# Varying a nanobody against a DUF427 domain-containing protein

The target, a DUF427 domain-containing protein: MKALVGDTVVAEAASEAVVLVEGNAYFPPDSVTADVLRDSPTPYTCPWKGRARYHDVVIGETVLRDGAWSYPDIKESAAVRVGRDFSGYVAFDVREVRIEN

The starting nanobody, numbered sequentially along its chain: QWQLVESGGGLVQAGGSLRLSCTASGRTISNDFLGWYRQTAGNEREWVAYISDYGYTYYADSVKGRFTISRDNAKNTVYLQMNSLKPEDTAVYYCAATQARRVVLGSSDTVDSWGQGTPVTVSS

Modelled complex:
């Protein structure tokens, strides 16, 4: 499974390593292309997943504002509900980032 | 109607320094990406620098290490400190603001608002 901005791969992992949550693909942090994420102070807390961390996606001269997010420490109940601990996994905004299997 | 107003341009000798300022009136720019572009006659506007609403900075390769962009949200102002100026830095400098989700640093197409421009001349 790949995440792309234009023709540039920003994450790539085997499909079984990706976690699907609410229709979003959560990529393992080590599968994200180096140096493409910048921390964003945009606040959000999901009622059942916990506190989110937003990221800008930076590819060459393109900046996607809040184009990615992660949950650095999901609630235990979220891990039980999903059947996996996806803490630190990165999801991408599909309006700007294409997901390919 | 709100405006971006640049100041601080002028004539300077090569190796000299200038500080450009751009102040917004009629709207708060604290949530905008702010940038500087420059233009020579007969050419498109060339990107120089951007600063995110969070303070991350981006520079064109031609100015890295010589120019510094900064912002003061309390003064509704963005700055460009230009050091070690060269004759090829001679241009009209434009302040730019955008709230676009997708920002293309090397393109003017994502800019929402421009200042009037301030001329900078670097003599050899």
């Amino acid at each position: 499974m790949k995440a792309l901005v234009g023709d540039t791969v920003v994450a790539e992992a085997a499909s079984e390593a990706v976690v699907l949550v609410e229709g979003n693909a959560y990529f393992p942090p080590d599968s994200v292309t180096a140096d493409v994420l910048r921390d964003s102070p945009t606040p959000y807390t999901c009622p059942w997943k916990g506190r989110a961390r937003y990221h800008d996606v930076v590819i060459g001269e393109t900046v996607l504002r809040d184009g990615a997010w992660s949950y650095p420490d999901i609630k235990e109940s979220a891990a039980v509900r999903v059947g996996r601990d996806f803490s630190g996994y990165v999801a991408f905004d599909v309006r700007e980032v294409r997901i390919e299997n | 109607q709100w405006q971006l107003v640049e100041s601080g341009g002028g004539l300077v000798q090569a190796g000299g320094s200038l500080r450009l300022s751009c102040t917004a009136s009629g709207r708060t720019i604290s949530n905008d990406f702010l940038g500087w572009y420059r233009q020579t006659a007969g050419n498109e506007r060339e990107w120089v620098a951007y600063i995110s609403d969070y303070g991350y900075t981006y520079y064109a390769d031609s100015v890295k290490g010589r120019f510094t962009i900064s912002r003061d949200n309390a003064k509704n102002t963005v700055y460009l400190q230009m050091n070690s100026l060269k004759p090829e830095d001679t241009a009209v400098y434009y302040c730019a603001a955008t709230q676009a989700r997708r920002v293309v640093l090397g393109s003017s197409d994502t800019v929402d608002s421009w200042g009037q421009g301030t001329p900078v001349t670097v003599s050899s």

All structures here are computed, and each verdict on binding is a prediction drawn from a modeled interface, not a measurement.

## 1. F33I and V104Y

The first mutant pairs F33I with V104Y and is predicted to be severely damaging. In the starting binder, Phe33 of CDR1 rests against target Val63 and Arg65, while Val104 of CDR3 only grazes target Glu61 and Thr62. Isoleucine may be a poor substitute for the flat ring, but the mutant has no reliable bound model, and neither substitution can be singled out.

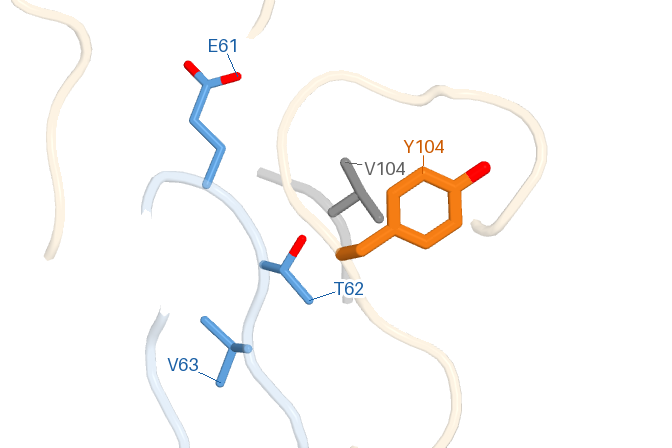
V104Y laid onto the starting pose, with the old side chain in gray, the new one in orange, and target Glu61, Thr62 and Val63 in blue. Only one of the repeated predictions is pictured each time, with dashes for its possible hydrogen bonds; the text counts only contacts that most of the models share.

## 2. N31E and L105H

N31E with L105H comes out far behind in the prediction. Binder Asn31 hydrogen-bonds through its backbone to target Arg65. Binder Leu105 pairs its backbone with that of target Glu61 and lies against Glu61 and Val63. The new contacts are uncertain, though polar histidine plausibly suits that valine less well than leucine does.

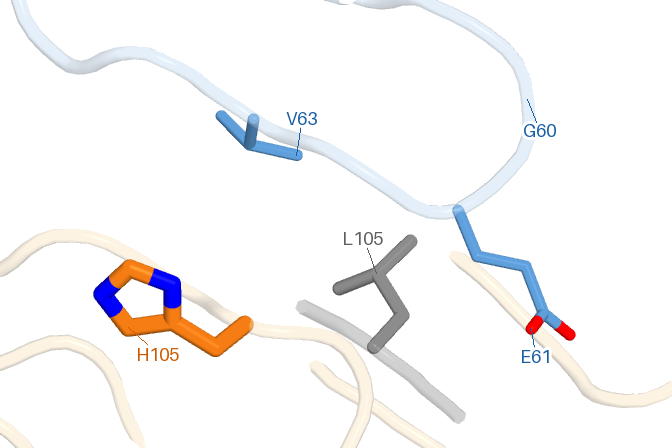
L105H overlaid on the starting pose, near target Gly60, Glu61 and Val63.

## 3. Y54I and Y58K

Two CDR2 substitutions, Y54I and Y58K, are computed to be strongly unfavorable together. The binder's Tyr54 covers target Ser40 and Pro41, and its Tyr58 covers target Val58 and Val63. No dependable pose emerges, but a charged lysine beside two valines is one likely cost.

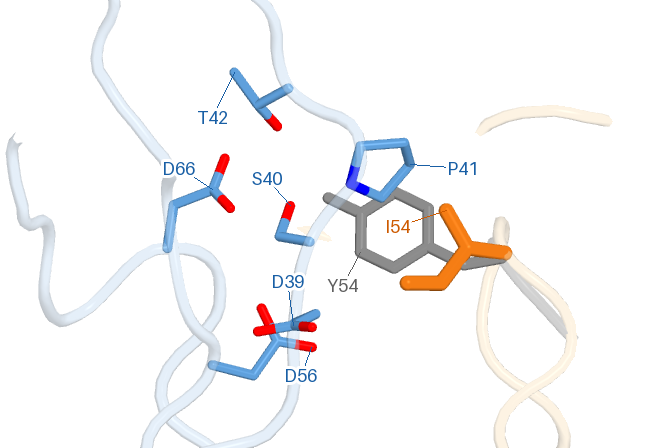
Y54I on the starting pose, with target Asp39, Ser40, Pro41 and Asp56.

## 4. D53P and Y56L

Combining D53P and Y56L is predicted to be damaging. Binder Asp53 forms a salt bridge with target Arg65, while binder Tyr56 leans on target Arg38 and hydrogen-bonds to the backbone of Asp39. The mutant's placement is uncertain, but proline has no charge for the bridge and leucine's side chain cannot hydrogen-bond.

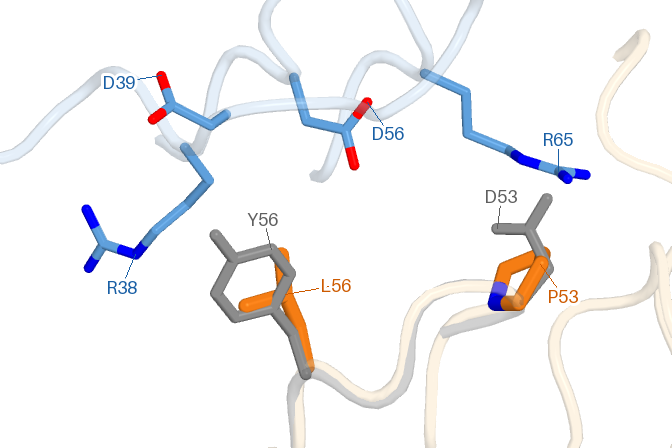
D53P and Y56L superimposed on the starting pose, beside target Arg38, Asp39, Asp56 and Arg65.

## 5. Y54W and L105K

With Y54W and L105K, the design falls far behind in the prediction. Tryptophan enlarges the ring beside target Pro41, and lysine brings a charge to where leucine met target Glu61 and Val63. Lysine might seem a good partner for the glutamate, but nonpolar contact may matter more here. Without a trustworthy pose, that remains an inference.

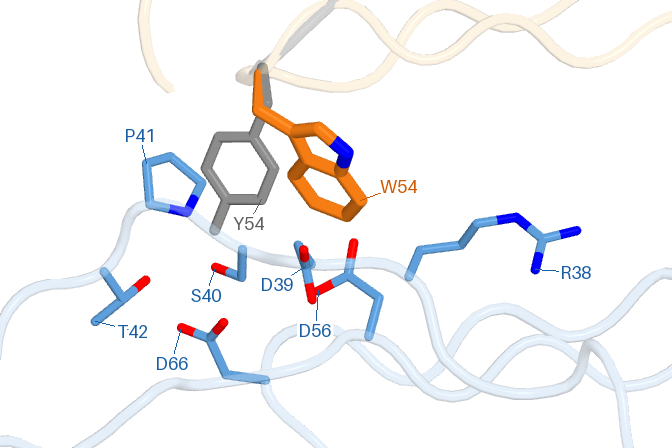
Y54W placed on the starting pose, among target residues including Ser40, Pro41 and Asp56.

## 6. F33Y and V103K

F33Y plus V103K is computed to be highly unfavorable. Binder Val103 makes a backbone-to-backbone hydrogen bond with target Val63, which binder Phe33 also touches. Both substitutions add polarity around this nonpolar spot, a possible reason why no convincing complex is modeled.

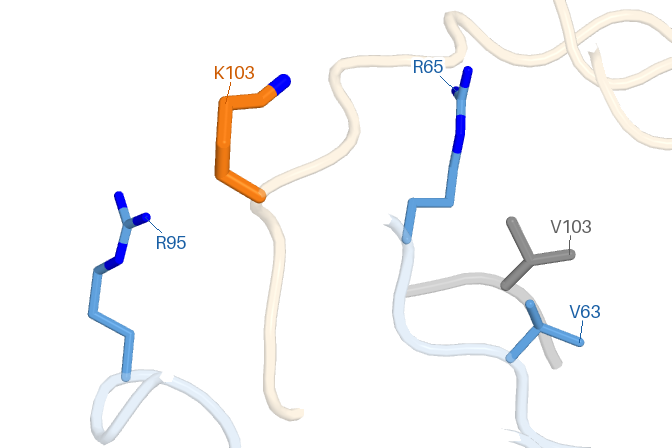
V103K set on the starting pose, with target Val63, Arg65 and Arg95.

## 7. R101W and G106H

The mutant carrying R101W and G106H comes out behind in the prediction. Binder Arg101 pairs its backbone with that of target Arg65 but sits near the like charge of target Arg95, and binder Gly106 just brushes target Glu61. Any relief from removing that repulsion appears to be outweighed, perhaps by the added bulk, although the new geometry is unresolved.

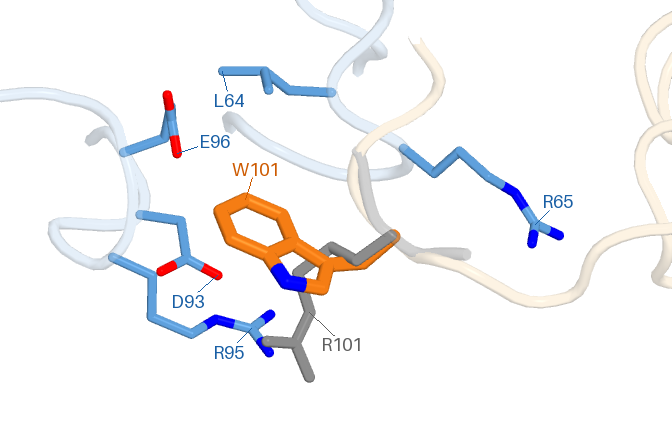
R101W with target Leu64, Arg65, Asp93, Arg95 and Glu96.

## 8. N31E and Y56E

Together, N31E and Y56E are predicted to be very damaging. Each puts an acid near a target arginine, Arg65 and Arg38 respectively, yet no credible pose results. Binder Asn31 makes its bond through the backbone, so a charge there may add little, and binder Tyr56 gives up the broad ring that lay against Arg38.

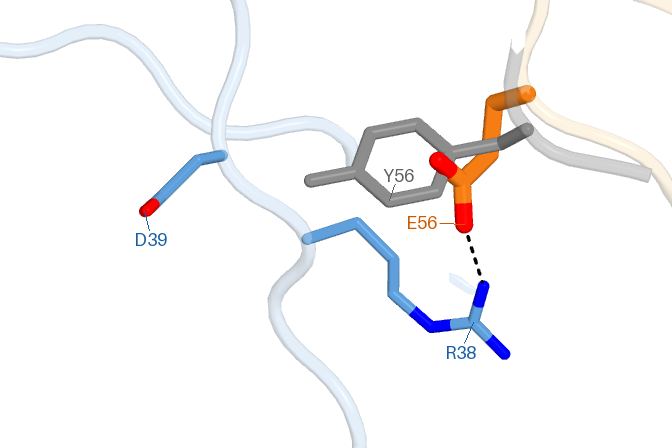
Y56E beside target Arg38 and Asp39.

## 9. N31H and Y58F

N31H with Y58F is predicted to be tolerated, finishing about level with the start. Binder His31 keeps the backbone hydrogen bond to target Arg65. Binder Phe58 still meets target Val63, though no longer Val58, suggesting that the ring matters more than the hydroxyl. The starting design remains the running best.

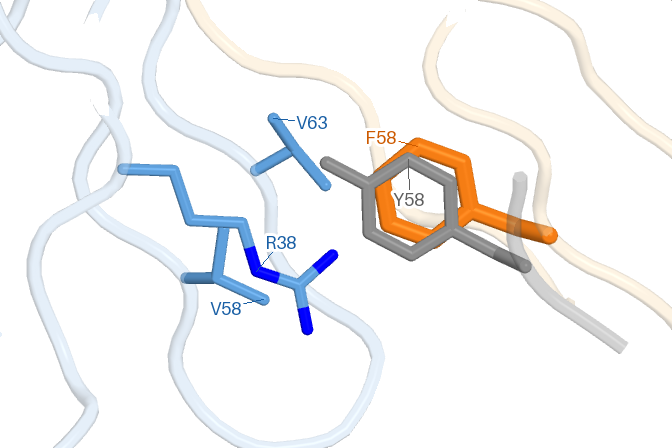
Y58F with target Arg38, Val58 and Val63.

## 10. R102I and G106S

R102I and G106S put the design far ahead in the prediction. Binder Arg102 lay against target Thr62 and Leu64 and formed a salt bridge with Glu96. Ile102 instead nestles against Leu64 and Glu96, while binder Arg101 takes over the salt bridge and gains contact with target Arg95. Binder Ser106 touches and hydrogen-bonds to target Glu61, which glycine scarcely reached.

The loop thus seems to gain a nonpolar partner for Leu64 and a hydrogen bond while keeping a charge pair. The credit cannot be divided, and both substitutions enter the running best.

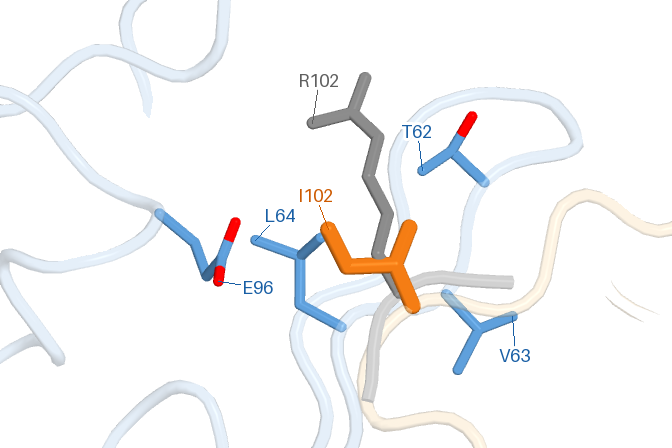
R102I with target Thr62, Val63, Leu64 and Glu96.

## 11. T98W and V104R

Adding T98W and V104R to the new running best is computed to be strongly unfavorable. Binder Thr98 has only glancing contact with target Arg65, as does binder Val104 with target Glu61 and Thr62. Such faint contacts do not explain the result, and the mutant cannot be placed reliably. Tryptophan might crowd the base of CDR3.

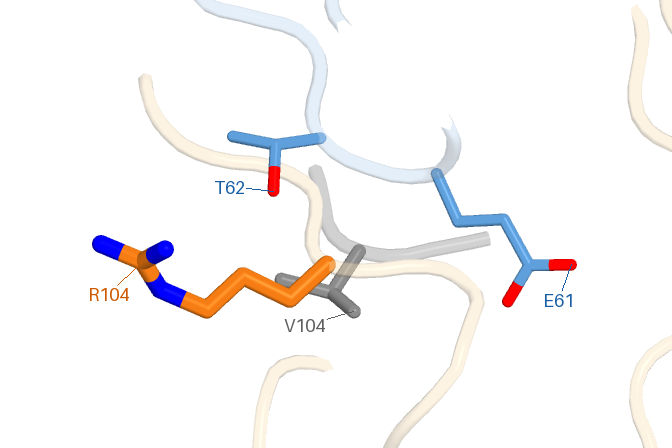
V104R near target Glu61 and Thr62.

## 12. F33E and V103M

F33E with V103M lands far behind in the prediction. In the running best, Phe33 and Val103 both press against target Arg65 and both engage Val63. Glutamate removes the aromatic surface, and methionine replaces a compact side chain with a long, flexible one. Either could disturb this cluster, but no firm pose shows how.

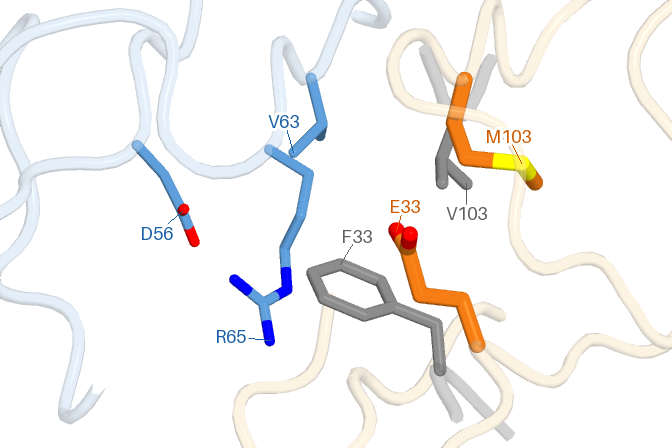
F33E and V103M with target Asp56, Val63 and Arg65.

## 13. Y56W and R101Y

The pairing of Y56W and R101Y is predicted to be severely damaging. At this stage binder Tyr56 both touches and hydrogen-bonds to target Arg38, and binder Arg101 holds the salt bridge to target Glu96. Tyrosine cannot replace that charge, and tryptophan may fit Arg38 poorly, though the mutant's own contacts are unknown.

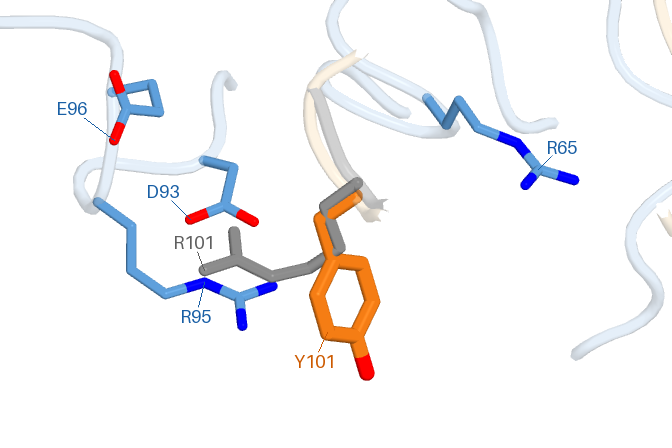
R101Y with target Arg65, Asp93, Arg95 and Glu96.

## 14. V103Y and S106R

V103Y combined with S106R is computed to be highly unfavorable. Two small binder residues become large: Val103, beside target Val63 and Arg65, and Ser106, bonded to target Glu61. Crowding could outweigh any attraction between the new arginine and Glu61, but the model is too uncertain to confirm it.

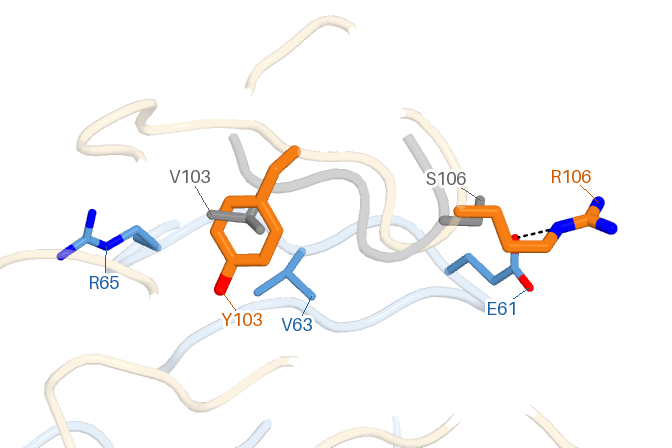
V103Y and S106R with target Glu61, Val63 and Arg65.

## 15. V104R and S108T

V104R returns, now with S108T, and the pair is predicted to be advantageous. Binder Arg104 skims target Glu61 and Thr62 just as valine did, and binder position 108 has no lasting target contact either way, so the contacts leave the gain unexplained. The result does point to T98W as the likelier problem in mutant 11. Both V104R and S108T are carried forward.

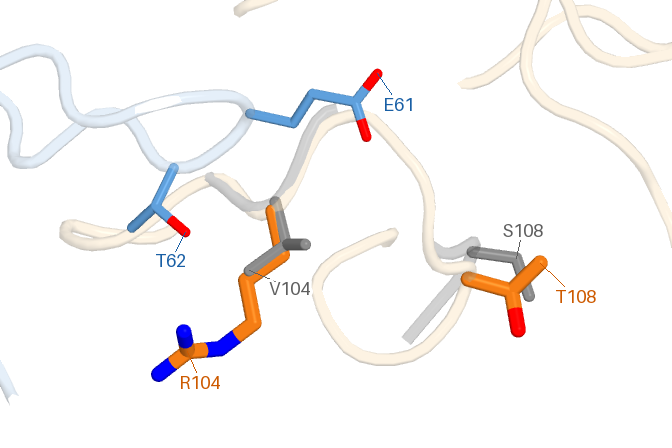
V104R and S108T with target Glu61 and Thr62.

## 16. Y54G and A100S

Y54G with A100S is computed to be favorable. In the running best, Tyr54 touches target Pro41 and Asp56 and hydrogen-bonds to the latter, whereas Gly54 hardly reaches the target. Binder Ser100, like the alanine before it, only grazes target Arg65.

Nearby, binder Asp53 now meets target Pro41, though it also nears the like charge of Asp56. Binder Tyr56 gains contact with target Asp39. In exchange, binder Tyr56 and Tyr58 lose hydrogen bonds to target Arg38, and binder Trp47 leaves target Glu61. Glycine may let CDR2 settle differently, but its effect is not isolated. Both substitutions join the running best.

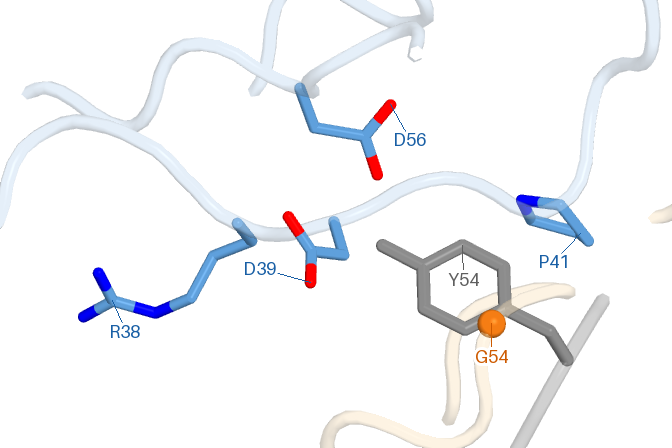
Y54G with target Arg38, Asp39, Pro41 and Asp56.

## 17. F33W and S106Y

F33W and S106Y leave the design behind in the prediction. Binder Trp33 keeps the contacts with target Val63 and Arg65. Binder Tyr106 rests on target Glu61 but lacks serine's hydrogen bond, while binder Tyr58 regains one to target Arg38. The lost bond or the extra bulk could be responsible, and neither substitution is kept.

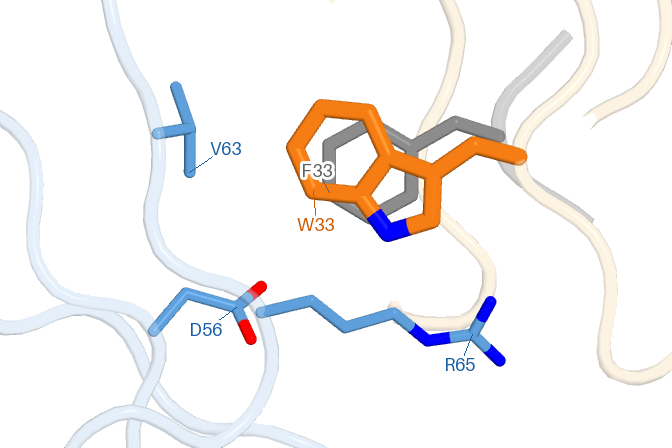
F33W with target Asp56, Val63 and Arg65.

## The overall best design

Mutant 16 carries Y54G, A100S, R102I, V104R, G106S and S108T, and comes out far ahead of the start in the prediction, with a confidently modeled interface.

Its sequence: QWQLVESGGGLVQAGGSLRLSCTASGRTISNDFLGWYRQTAGNEREWVAYISDGGYTYYADSVKGRFTISRDNAKNTVYLQMNSLKPEDTAVYYCAATQSRIVRLSSTDTVDSWGQGTPVTVSS

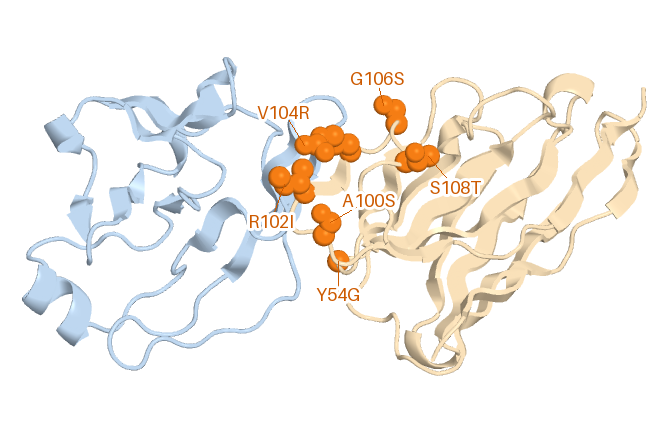
The final complex, with the target in pale blue, the binder in pale orange and side chains that differ from the start as orange spheres.

## What this target wants from a binder

The predictions favor a CDR3 that runs along target residues 61 to 65. Binder Arg101, Val103 and Leu105 pair their backbones with target Arg65, Val63 and Glu61, respectively. The preferred side chains are a positive one at 101 for target Glu96, aliphatic ones at 102, 103 and 105, and a small hydrogen-bonding one at 106 for target Glu61.

Around that loop, the favored binder keeps aromatic rings at 33 and 58 over target Val63, Tyr56 against target Arg38, and Asp53 bridged to target Arg65. Binder positions 31, 54, 100, 104 and 108 accept at least some change, and 54 needs no ring.

The predictions argue against putting charge on the binder's packing residues at 33, 56, 58, 103 and 105, and against large rings at 98, 101, 103 and 106. Because every mutant changes two residues, each of these single-position preferences is an inference.